# Minibinder variants against the Caldithrix abyssi Rrf2 regulator

The target is an Rrf2 family transcriptional regulator from Caldithrix abyssi.

Target sequence: MLFSLKKEYDHAIRICGFLAGHYDQPEPIPVRRLAAGLLVSRPFATKIVYQLRVGGIISSEQGKYGGVRLKRPPETITLYDVLEAMGMGRMISECVLEEDFCPLPAPCKIHGFFMEQEARLVKVFQSRKIADFAFTEEDFEEKYRQHHHD

Starting binder sequence: GGDDEEDDELIDALAFVIQWFAENELSKEDLEDMIEMLEELIDMAKESDSETGKYLLEIIETIKPIVERRKNQ

Predicted complex (target, then binder):
């Protein structure tokens, strides 16, 4: 496997997908419901929600513990927007961001290759919308929904 | 069991706040959001009802005024 997402990035996408599935509902989603639905702890979900709020992806509504929702329609939010809000964009090329890091031609060629590959991945992430990944509890596999129907 | 796992995630969330606060230039709005996160972490630490949770609560209560002071600058 050439690429593997960090736990935080993976769950940020899942949180946004779940919020996208609920976007047309009148009630914001409480963080505790996100945590329960995605099988993560409340502190972990809270951390990711904070990053997404700072990154402009979600907003808090209806007071303390009232809930969260996507700040704009899920068809206007790219996968890259979510990952950038989680800090991925700041780590794309440390060589470019840190002056004097690459004084030799050989390291520059290697960094140039990785920069090219990262740019291609960024374009792929920019081409996909969170709306494409929208889901709700009804989309969970049958075994996860059985305890609600018995 | 479940207390230990949630306490570990509380530690991770608090470590995130400390690192983010130290490493980033945060707008007033960002600092307001961070204060709200700290208030939620306070509630979770109180619910933990563990020695770890009590310790974390003391740390969070120490950090929150520092964040509030920077917001007001």
């Amino acid at each position: 496997m050439l690429f593997s997402l960090k736990k935080e990035y993976d769950h940020a996408i899942r949180i946004c997908g779940f919020l996208a599935g609920h976007y047309d509902q009148p009630e914001p989603i409480p963080v505790r419901r996100l945590a329960a639905g995605l099988l993560v702890s409340r502190p972990f979900a809270t951390k990711i929600v904070y990053q997404l709020r700072v990154g402009g992806i979600i907003s808090s509504e209806q007071g303390k513990y009232g809930g969260v929702r996507l700040k704009r329609p899920p068809e206007t939010i790219t996968l890259y927007d979510v990952l950038e809000a989680m800090g991925m964009g700041r780590m794309i090329s440390e060589c470019v961001l840190e002056e004097d890091f690459c004084p030799l031609p050989a390291p520059c060629k290697i960094h140039g290759f990785f920069m090219e590959q990262e740019a291609r991945l960024v374009k792929v992430f920019q081409s996909r919308k969170i709306a494409d990944f929208a889901f709700t509890e009804e989309d969970f596999e049958e075994k996860y929904r059985q305890h609600h129907h018995d | 069991g479940g207390d230990d796992e949630e306490d570990d995630e509380l530690i991770d969330a608090l470590a995130f706040v400390i690192q983010w606060f130290a490493e980033n230039e945060l707008s007033k709005e960002d600092l307001e959001d961070m204060i709200e996160m700290l208030e939620e972490l306070i509630d979770m630490a109180k619910e933990s009802d563990s020695e770890t949770g009590k310790y974390l609560l003391e740390i969070i209560e120490t950090i929150k005024p520092i964040v509030e002071r920077r917001k007001n600058q």

All structures and binding outcomes here are computed predictions, and none comes from an experiment.

1. Binder Trp20, in the first helix, is changed to Gly. The tryptophan only grazes target Tyr50. Predicted binding after this mutation is worse than that of the parent sequence, here the starting design. The variant has no reliable placement on the target. Glycine removes a large ring and favors helix poorly, so the loss may reflect a weakened binder fold more than the light contact itself.

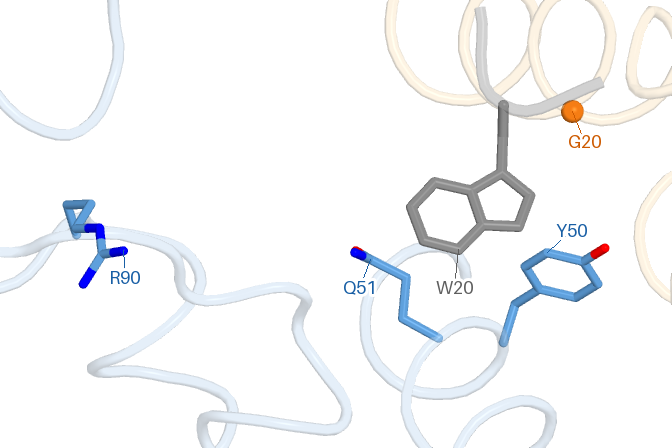
Trp20 to Gly near target Tyr50, Gln51 and Arg90, with the old side chain in gray, the new residue in orange and target residues in blue. Only one of the repeated predictions is pictured each time, with dashes for its possible hydrogen bonds; only those that persist from model to model count as bonds in the text.

2. Binder Met44, in the second helix, is changed to Val. The methionine rests against target Arg42, Pro43 and Thr46. The computed result is tighter binding, and the variant becomes the parent sequence. Val44 keeps the contacts with Arg42 and Pro43, while binder Leu41 now meets target Pro43 and Thr46. The shorter side chain probably lets the neighboring leucine settle onto this patch.

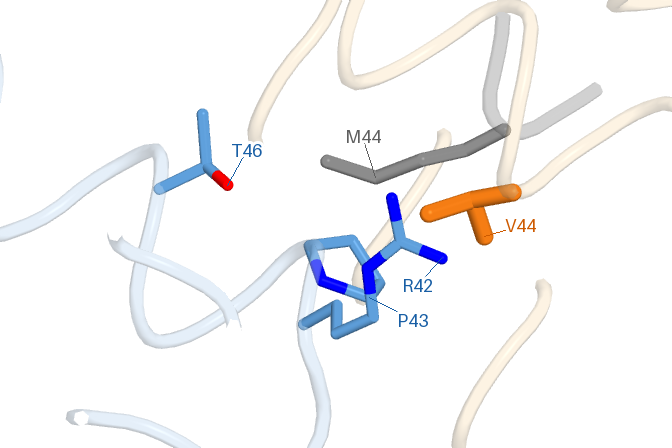
Met44 to Val, with target Arg42, Pro43 and Thr46.

3. Three binder mutations are made together: Glu5 to Ala, Glu29 to Leu and Glu40 to Asp. Glu5 forms a salt bridge with target Lys7, and Glu29 with target Arg53. Glu40 pairs with target Arg42 and lies against Thr46. Predicted binding deteriorates sharply, and the mutations are dropped. No dependable complex emerges. Removing or shortening acidic side chains that face basic partners is a plausible cause, but the damage cannot be assigned to any one mutation.

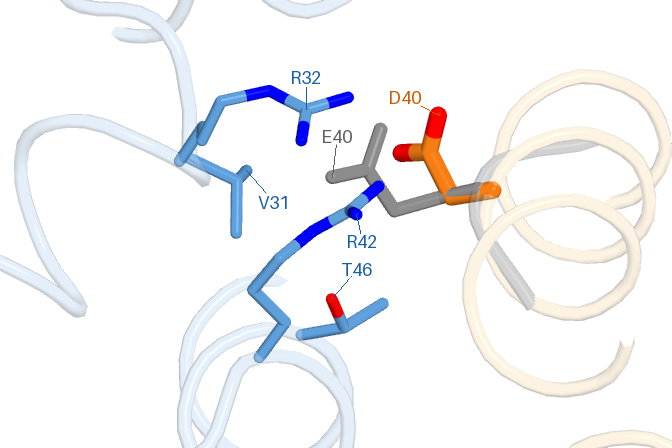
Glu40 to Asp, overlaid on the earlier design's pose, with target Val31, Arg32, Arg42 and Thr46.

4. Binder Asp12, in the first helix, is changed to Tyr. The aspartate makes only marginal contact with target Lys47. The variant is predicted to engage the target far less tightly than the parent sequence does. Its position on the target is uncertain. A bulky ring may not fit here, and the mutation also removes a negative charge near the lysine.

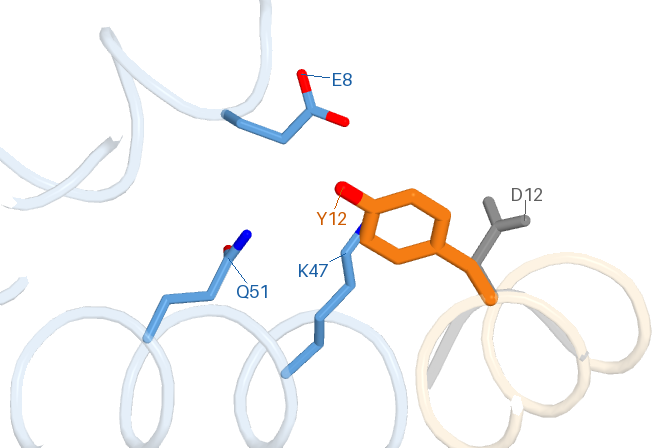
Asp12 to Tyr, overlaid on the earlier design's pose, with target Glu8, Lys47 and Gln51.

5. Binder Ala13, in the first helix, is changed to His. The alanine's methyl group sits against target Pro43. Predicted binding is much worse than that of the parent sequence, which is kept. The model finds no convincing arrangement of the two chains. Alanine allows a helix to approach its partner closely, and a large, polar imidazole ring probably obstructs that approach.

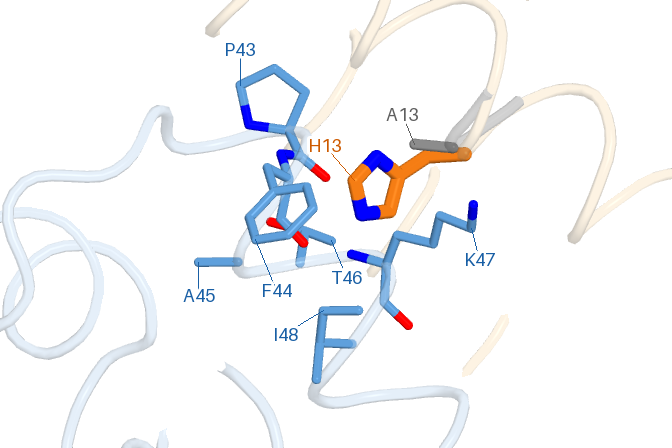
Ala13 to His, overlaid on the earlier design's pose, with target Pro43 through Ile48.

6. Binder Ala13, in contact with target Pro43, is changed to Leu. The calculation gives much weaker binding, and alanine stays. Again the binder has no well-defined docking position. Leucine is nonpolar and favors helices, as alanine does, so its failure alongside histidine suggests a shortage of room.

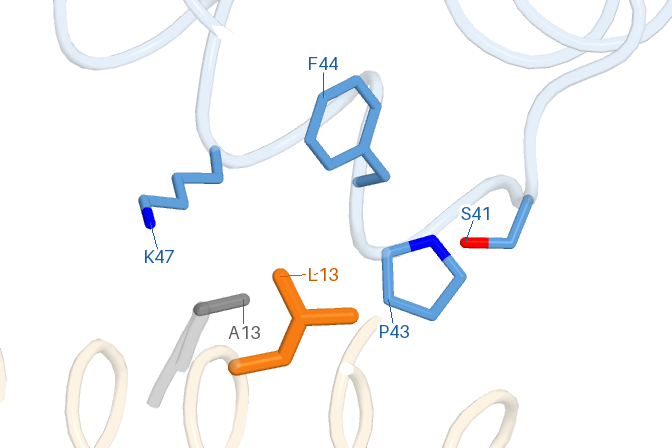
Ala13 to Leu, with target Ser41, Pro43, Phe44 and Lys47.

7. The binder takes Glu6 to Gln, Phe16 to Met and Glu47 to Arg together. Glu6 touches target Ser41 and Pro43, Phe16 lies across target Lys47, Tyr50 and Gln51, and Glu47 forms a salt bridge with target Arg42. Modelled binding deteriorates greatly, and none of the mutations is kept. No trustworthy bound structure results. Arg47 would put a positive charge opposite the target's arginine, and methionine lacks the flat face of phenylalanine. Either could matter, as could the lost charge at position 6, and this variant does not separate them.

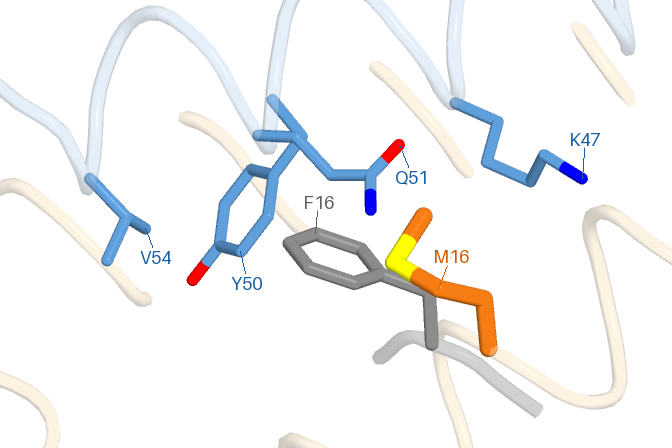
Phe16 to Met, with target Lys47, Tyr50, Gln51 and Val54.

8. Binder Ala13, whose methyl group meets target Pro43, is changed to Ser. The binder bearing this mutation is expected to hold the target far less tightly than the parent sequence does. Its placement is unreliable, even though serine is barely larger than alanine. A hydroxyl may be costly to bury against proline, and serine supports a helix less well. Taken together, the His, Leu and Ser variants suggest that this site needs a side chain that is both small and nonpolar.

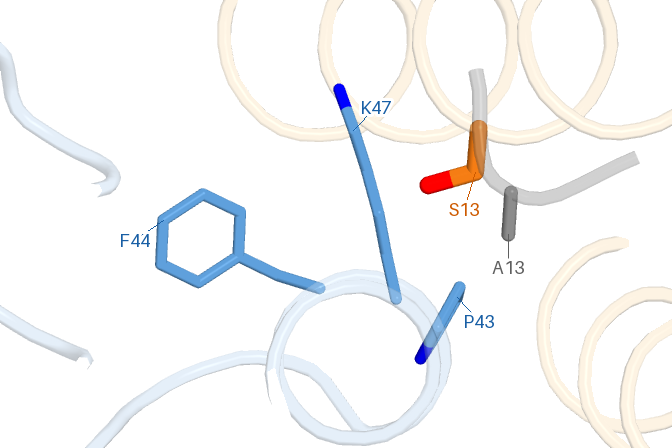
Ala13 to Ser, with target Pro43, Phe44 and Lys47.

9. Binder Asp12, which just reaches target Lys47, is changed to Ser. Predicted binding is worse than that of the parent sequence, so aspartate is retained. Ser12 forms a hydrogen bond with Lys47, but binder Glu9 loses its contact with target Pro43. Serine and tyrosine both remove the negative charge and both fare worse, which suggests that attraction to the lysine is useful even without close contact.

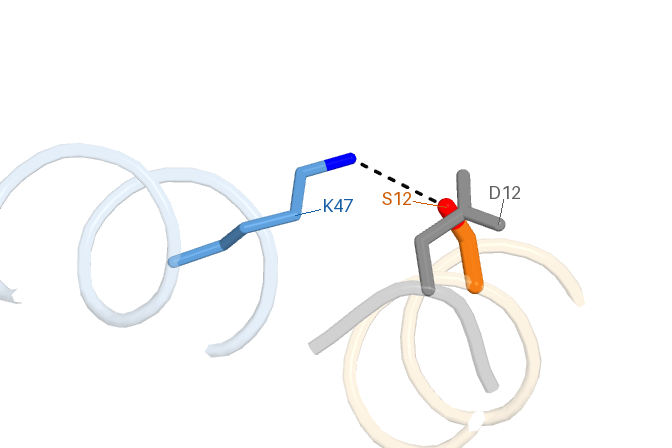
Asp12 to Ser, with target Lys47.

10. Binder Asp33, in the second helix, is changed to Leu. The aspartate lies against target Tyr50 and Arg53, forms a salt bridge with that arginine and hydrogen-bonds to target Ser60. The computed outcome is far weaker binding, and the mutation is discarded. The complex cannot be modelled with confidence. Leucine gives up the polar interactions and adds bulk, and this variant alone does not show which matters.

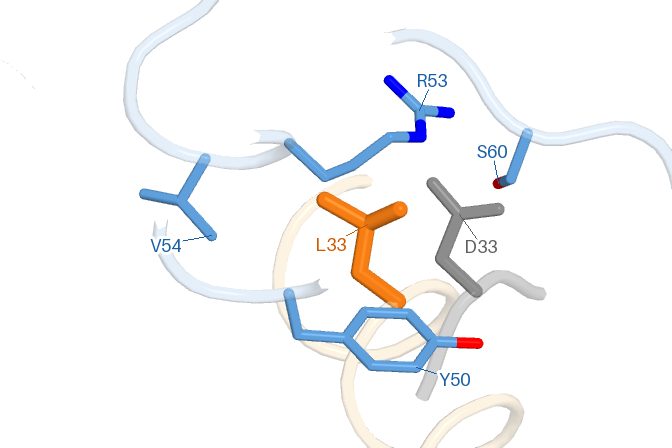
Asp33 to Leu, with target Tyr50, Arg53, Val54 and Ser60.

11. Binder Asp33, with the same contacts to target Tyr50, Arg53 and Ser60, is changed to Ala. Predicted binding improves greatly, and this variant becomes the parent sequence. Ala33 still touches Tyr50 and Arg53, without the salt bridge or hydrogen bond. Elsewhere, binder Trp20 gains a hydrogen bond to target Tyr50 and binder Glu40 meets target Val31, while binder Leu41 loses touch with target Thr46. The aspartate's polar interactions are evidently dispensable, so leucine probably fails through bulk. A small, helix-favoring residue seems to let the binder seat better around Tyr50.

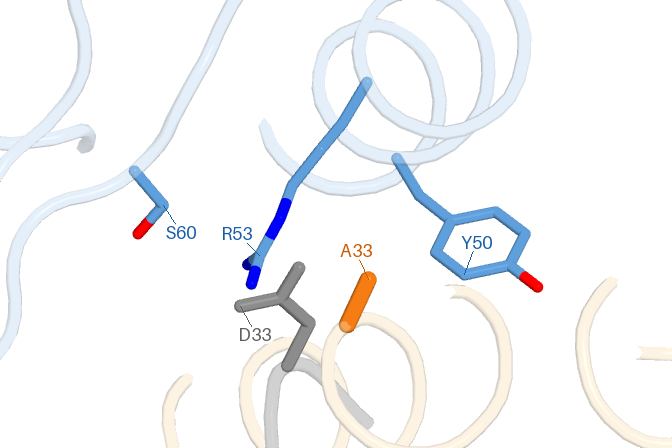
Asp33 to Ala, with target Tyr50, Arg53 and Ser60.

12. The binder takes Gly1 to Ser, Glu9 to Asp and Glu36 to Asp together. Gly1, in the terminal loop, has no consistent target contact, and Glu9 touches target Ser41. Glu36 forms a salt bridge with target Arg53, hydrogen-bonds to target Ser60 and Gln62, and rests on Gln62. The variant is predicted to engage the target more tightly than the parent sequence does, and all three mutations carry forward. Ser1 stays clear of the target, Asp9 adds a hydrogen bond to Ser41, and Asp36 keeps only the salt bridge. Binder Glu6 picks up contact with target Pro43, and binder Leu41 regains target Thr46. Shorter acids may allow a closer fit while preserving charge, though no single mutation can be credited.

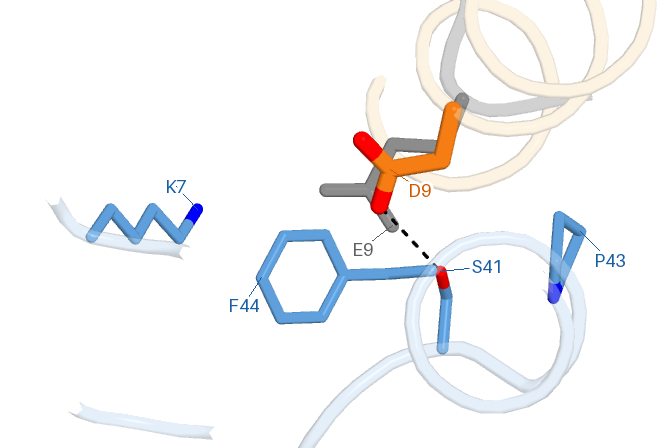
Glu9 to Asp, with target Lys7, Ser41, Pro43 and Phe44.

13. Binder Glu6, near the start of the first helix, is changed to Lys. The glutamate rests on target Pro43. Modelled binding is worse than that of the parent sequence, and glutamate stays. Lys6 only brushes the proline. Besides weakening that contact, a positive charge is probably a poor match for a target face rich in lysine and arginine.

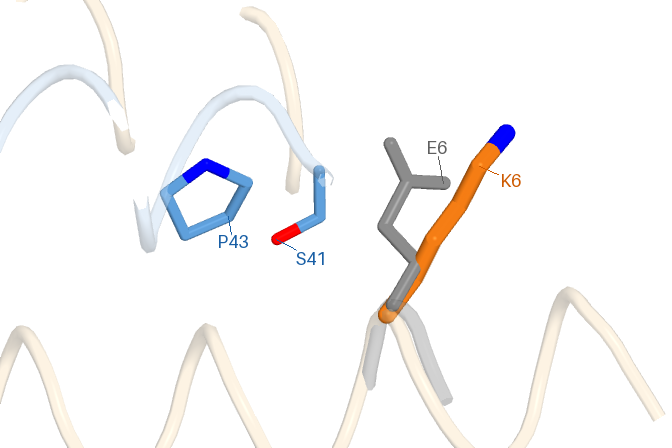
Glu6 to Lys, with target Ser41 and Pro43.

14. Binder Asp43, in the second helix, is changed to Glu. The aspartate hardly reaches target Arg42. Computed binding is essentially unaltered, and the parent sequence is kept. The longer Glu43 does form a salt bridge with Arg42. That arginine already pairs with binder Glu40 and Glu47, so another acidic partner may add little.

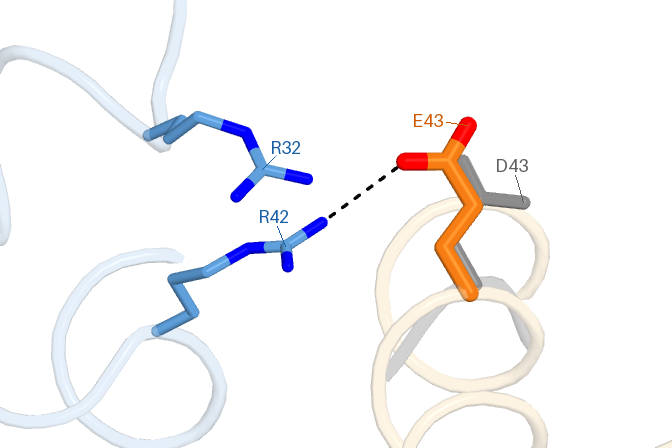
Asp43 to Glu, with target Arg32 and Arg42.

15. The binder takes Asp3 to Glu, Glu39 to Asp and Asp43 to Glu together. Asp3 and Glu39 make no lasting target contact, and Asp43 skims target Arg42. Predicted binding remains comparable, and the mutations are not carried forward. Glu43 again bridges to Arg42, while Glu3 and Asp39 remain out of contact. The result matches that of Asp43 to Glu alone, as might be expected when the added mutations preserve charge away from the interface.

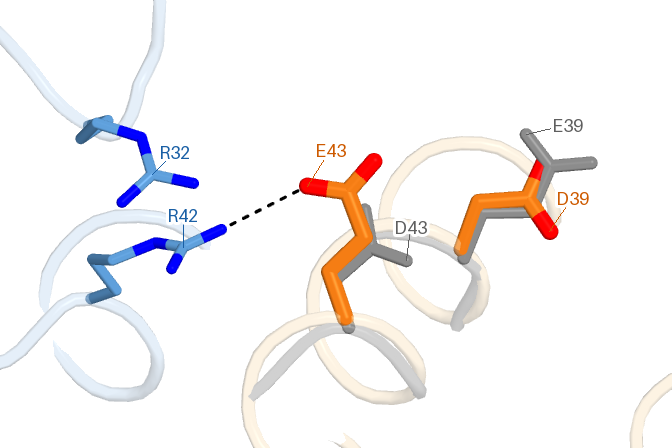
Asp43 to Glu and Glu39 to Asp, with target Arg32 and Arg42.

16. Binder Met37, in the second helix, is changed to Ala. The methionine spans target Thr46, Lys47 and Tyr50. The variant is predicted to engage the target much less tightly than the parent sequence does, and methionine is retained. Ala37 reaches only Tyr50. Binder Asp30 loses its backbone hydrogen bond to Tyr50, and binder Glu47 loses a salt bridge to target Arg32. New contacts from binder Trp20 to target Val54 and binder Asp36 to target Gln62 do not compensate. Alanine likely leaves a gap in the middle of the interface and lets the binder shift.

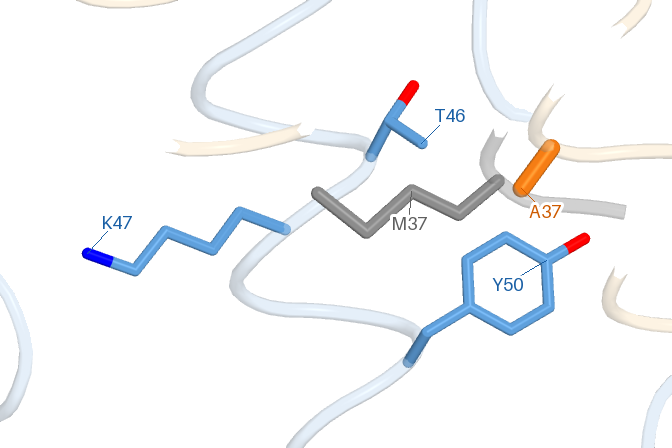
Met37 to Ala, with target Thr46, Lys47 and Tyr50.

The best design overall is variant 12, which carries Gly1 to Ser, Glu9 to Asp, Asp33 to Ala, Glu36 to Asp and Met44 to Val. It is predicted to bind far better than the starting design, and its interface is modelled with confidence.

Final binder sequence: SGDDEEDDDLIDALAFVIQWFAENELSKEDLEAMIDMLEELIDVAKESDSETGKYLLEIIETIKPIVERRKNQ

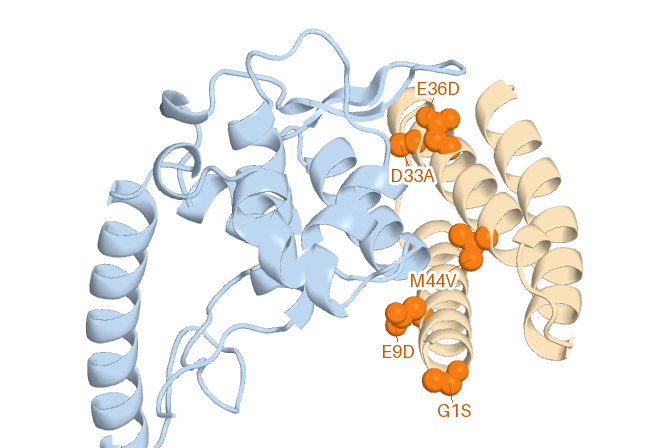
The whole final complex, with the target in pale blue, the binder in pale orange and side chains that differ from the start as orange spheres.

The predictions favor a binder whose helices fit closely over the target helix running from Arg42 to Val54. Binder Leu10, Ala13, Leu41 and Val44 give target Pro43 a nonpolar cover, while binder Phe16, Trp20, Ala33, Met34 and Met37 surround target Tyr50. Side chain size matters site by site: alanine is preferred at binder positions 13 and 33, valine over methionine at 44, and the large residues already present at 20 and 37.

Around this core, the predictions favor acidic residues. Binder Asp36 pairs with target Arg53, Glu40 with Arg42, and Glu47 with Arg32 and Arg42, while binder Asp9 hydrogen-bonds to target Ser41. Binder Glu6 and Asp12 are also worth keeping. The changes to avoid are bulk at binder positions 12, 13 and 33, a polar group at 13, truncation of Trp20 or Met37, and a positive charge at 6. An extra salt bridge or hydrogen bond does not by itself improve predicted binding, and close fit appears to count for more.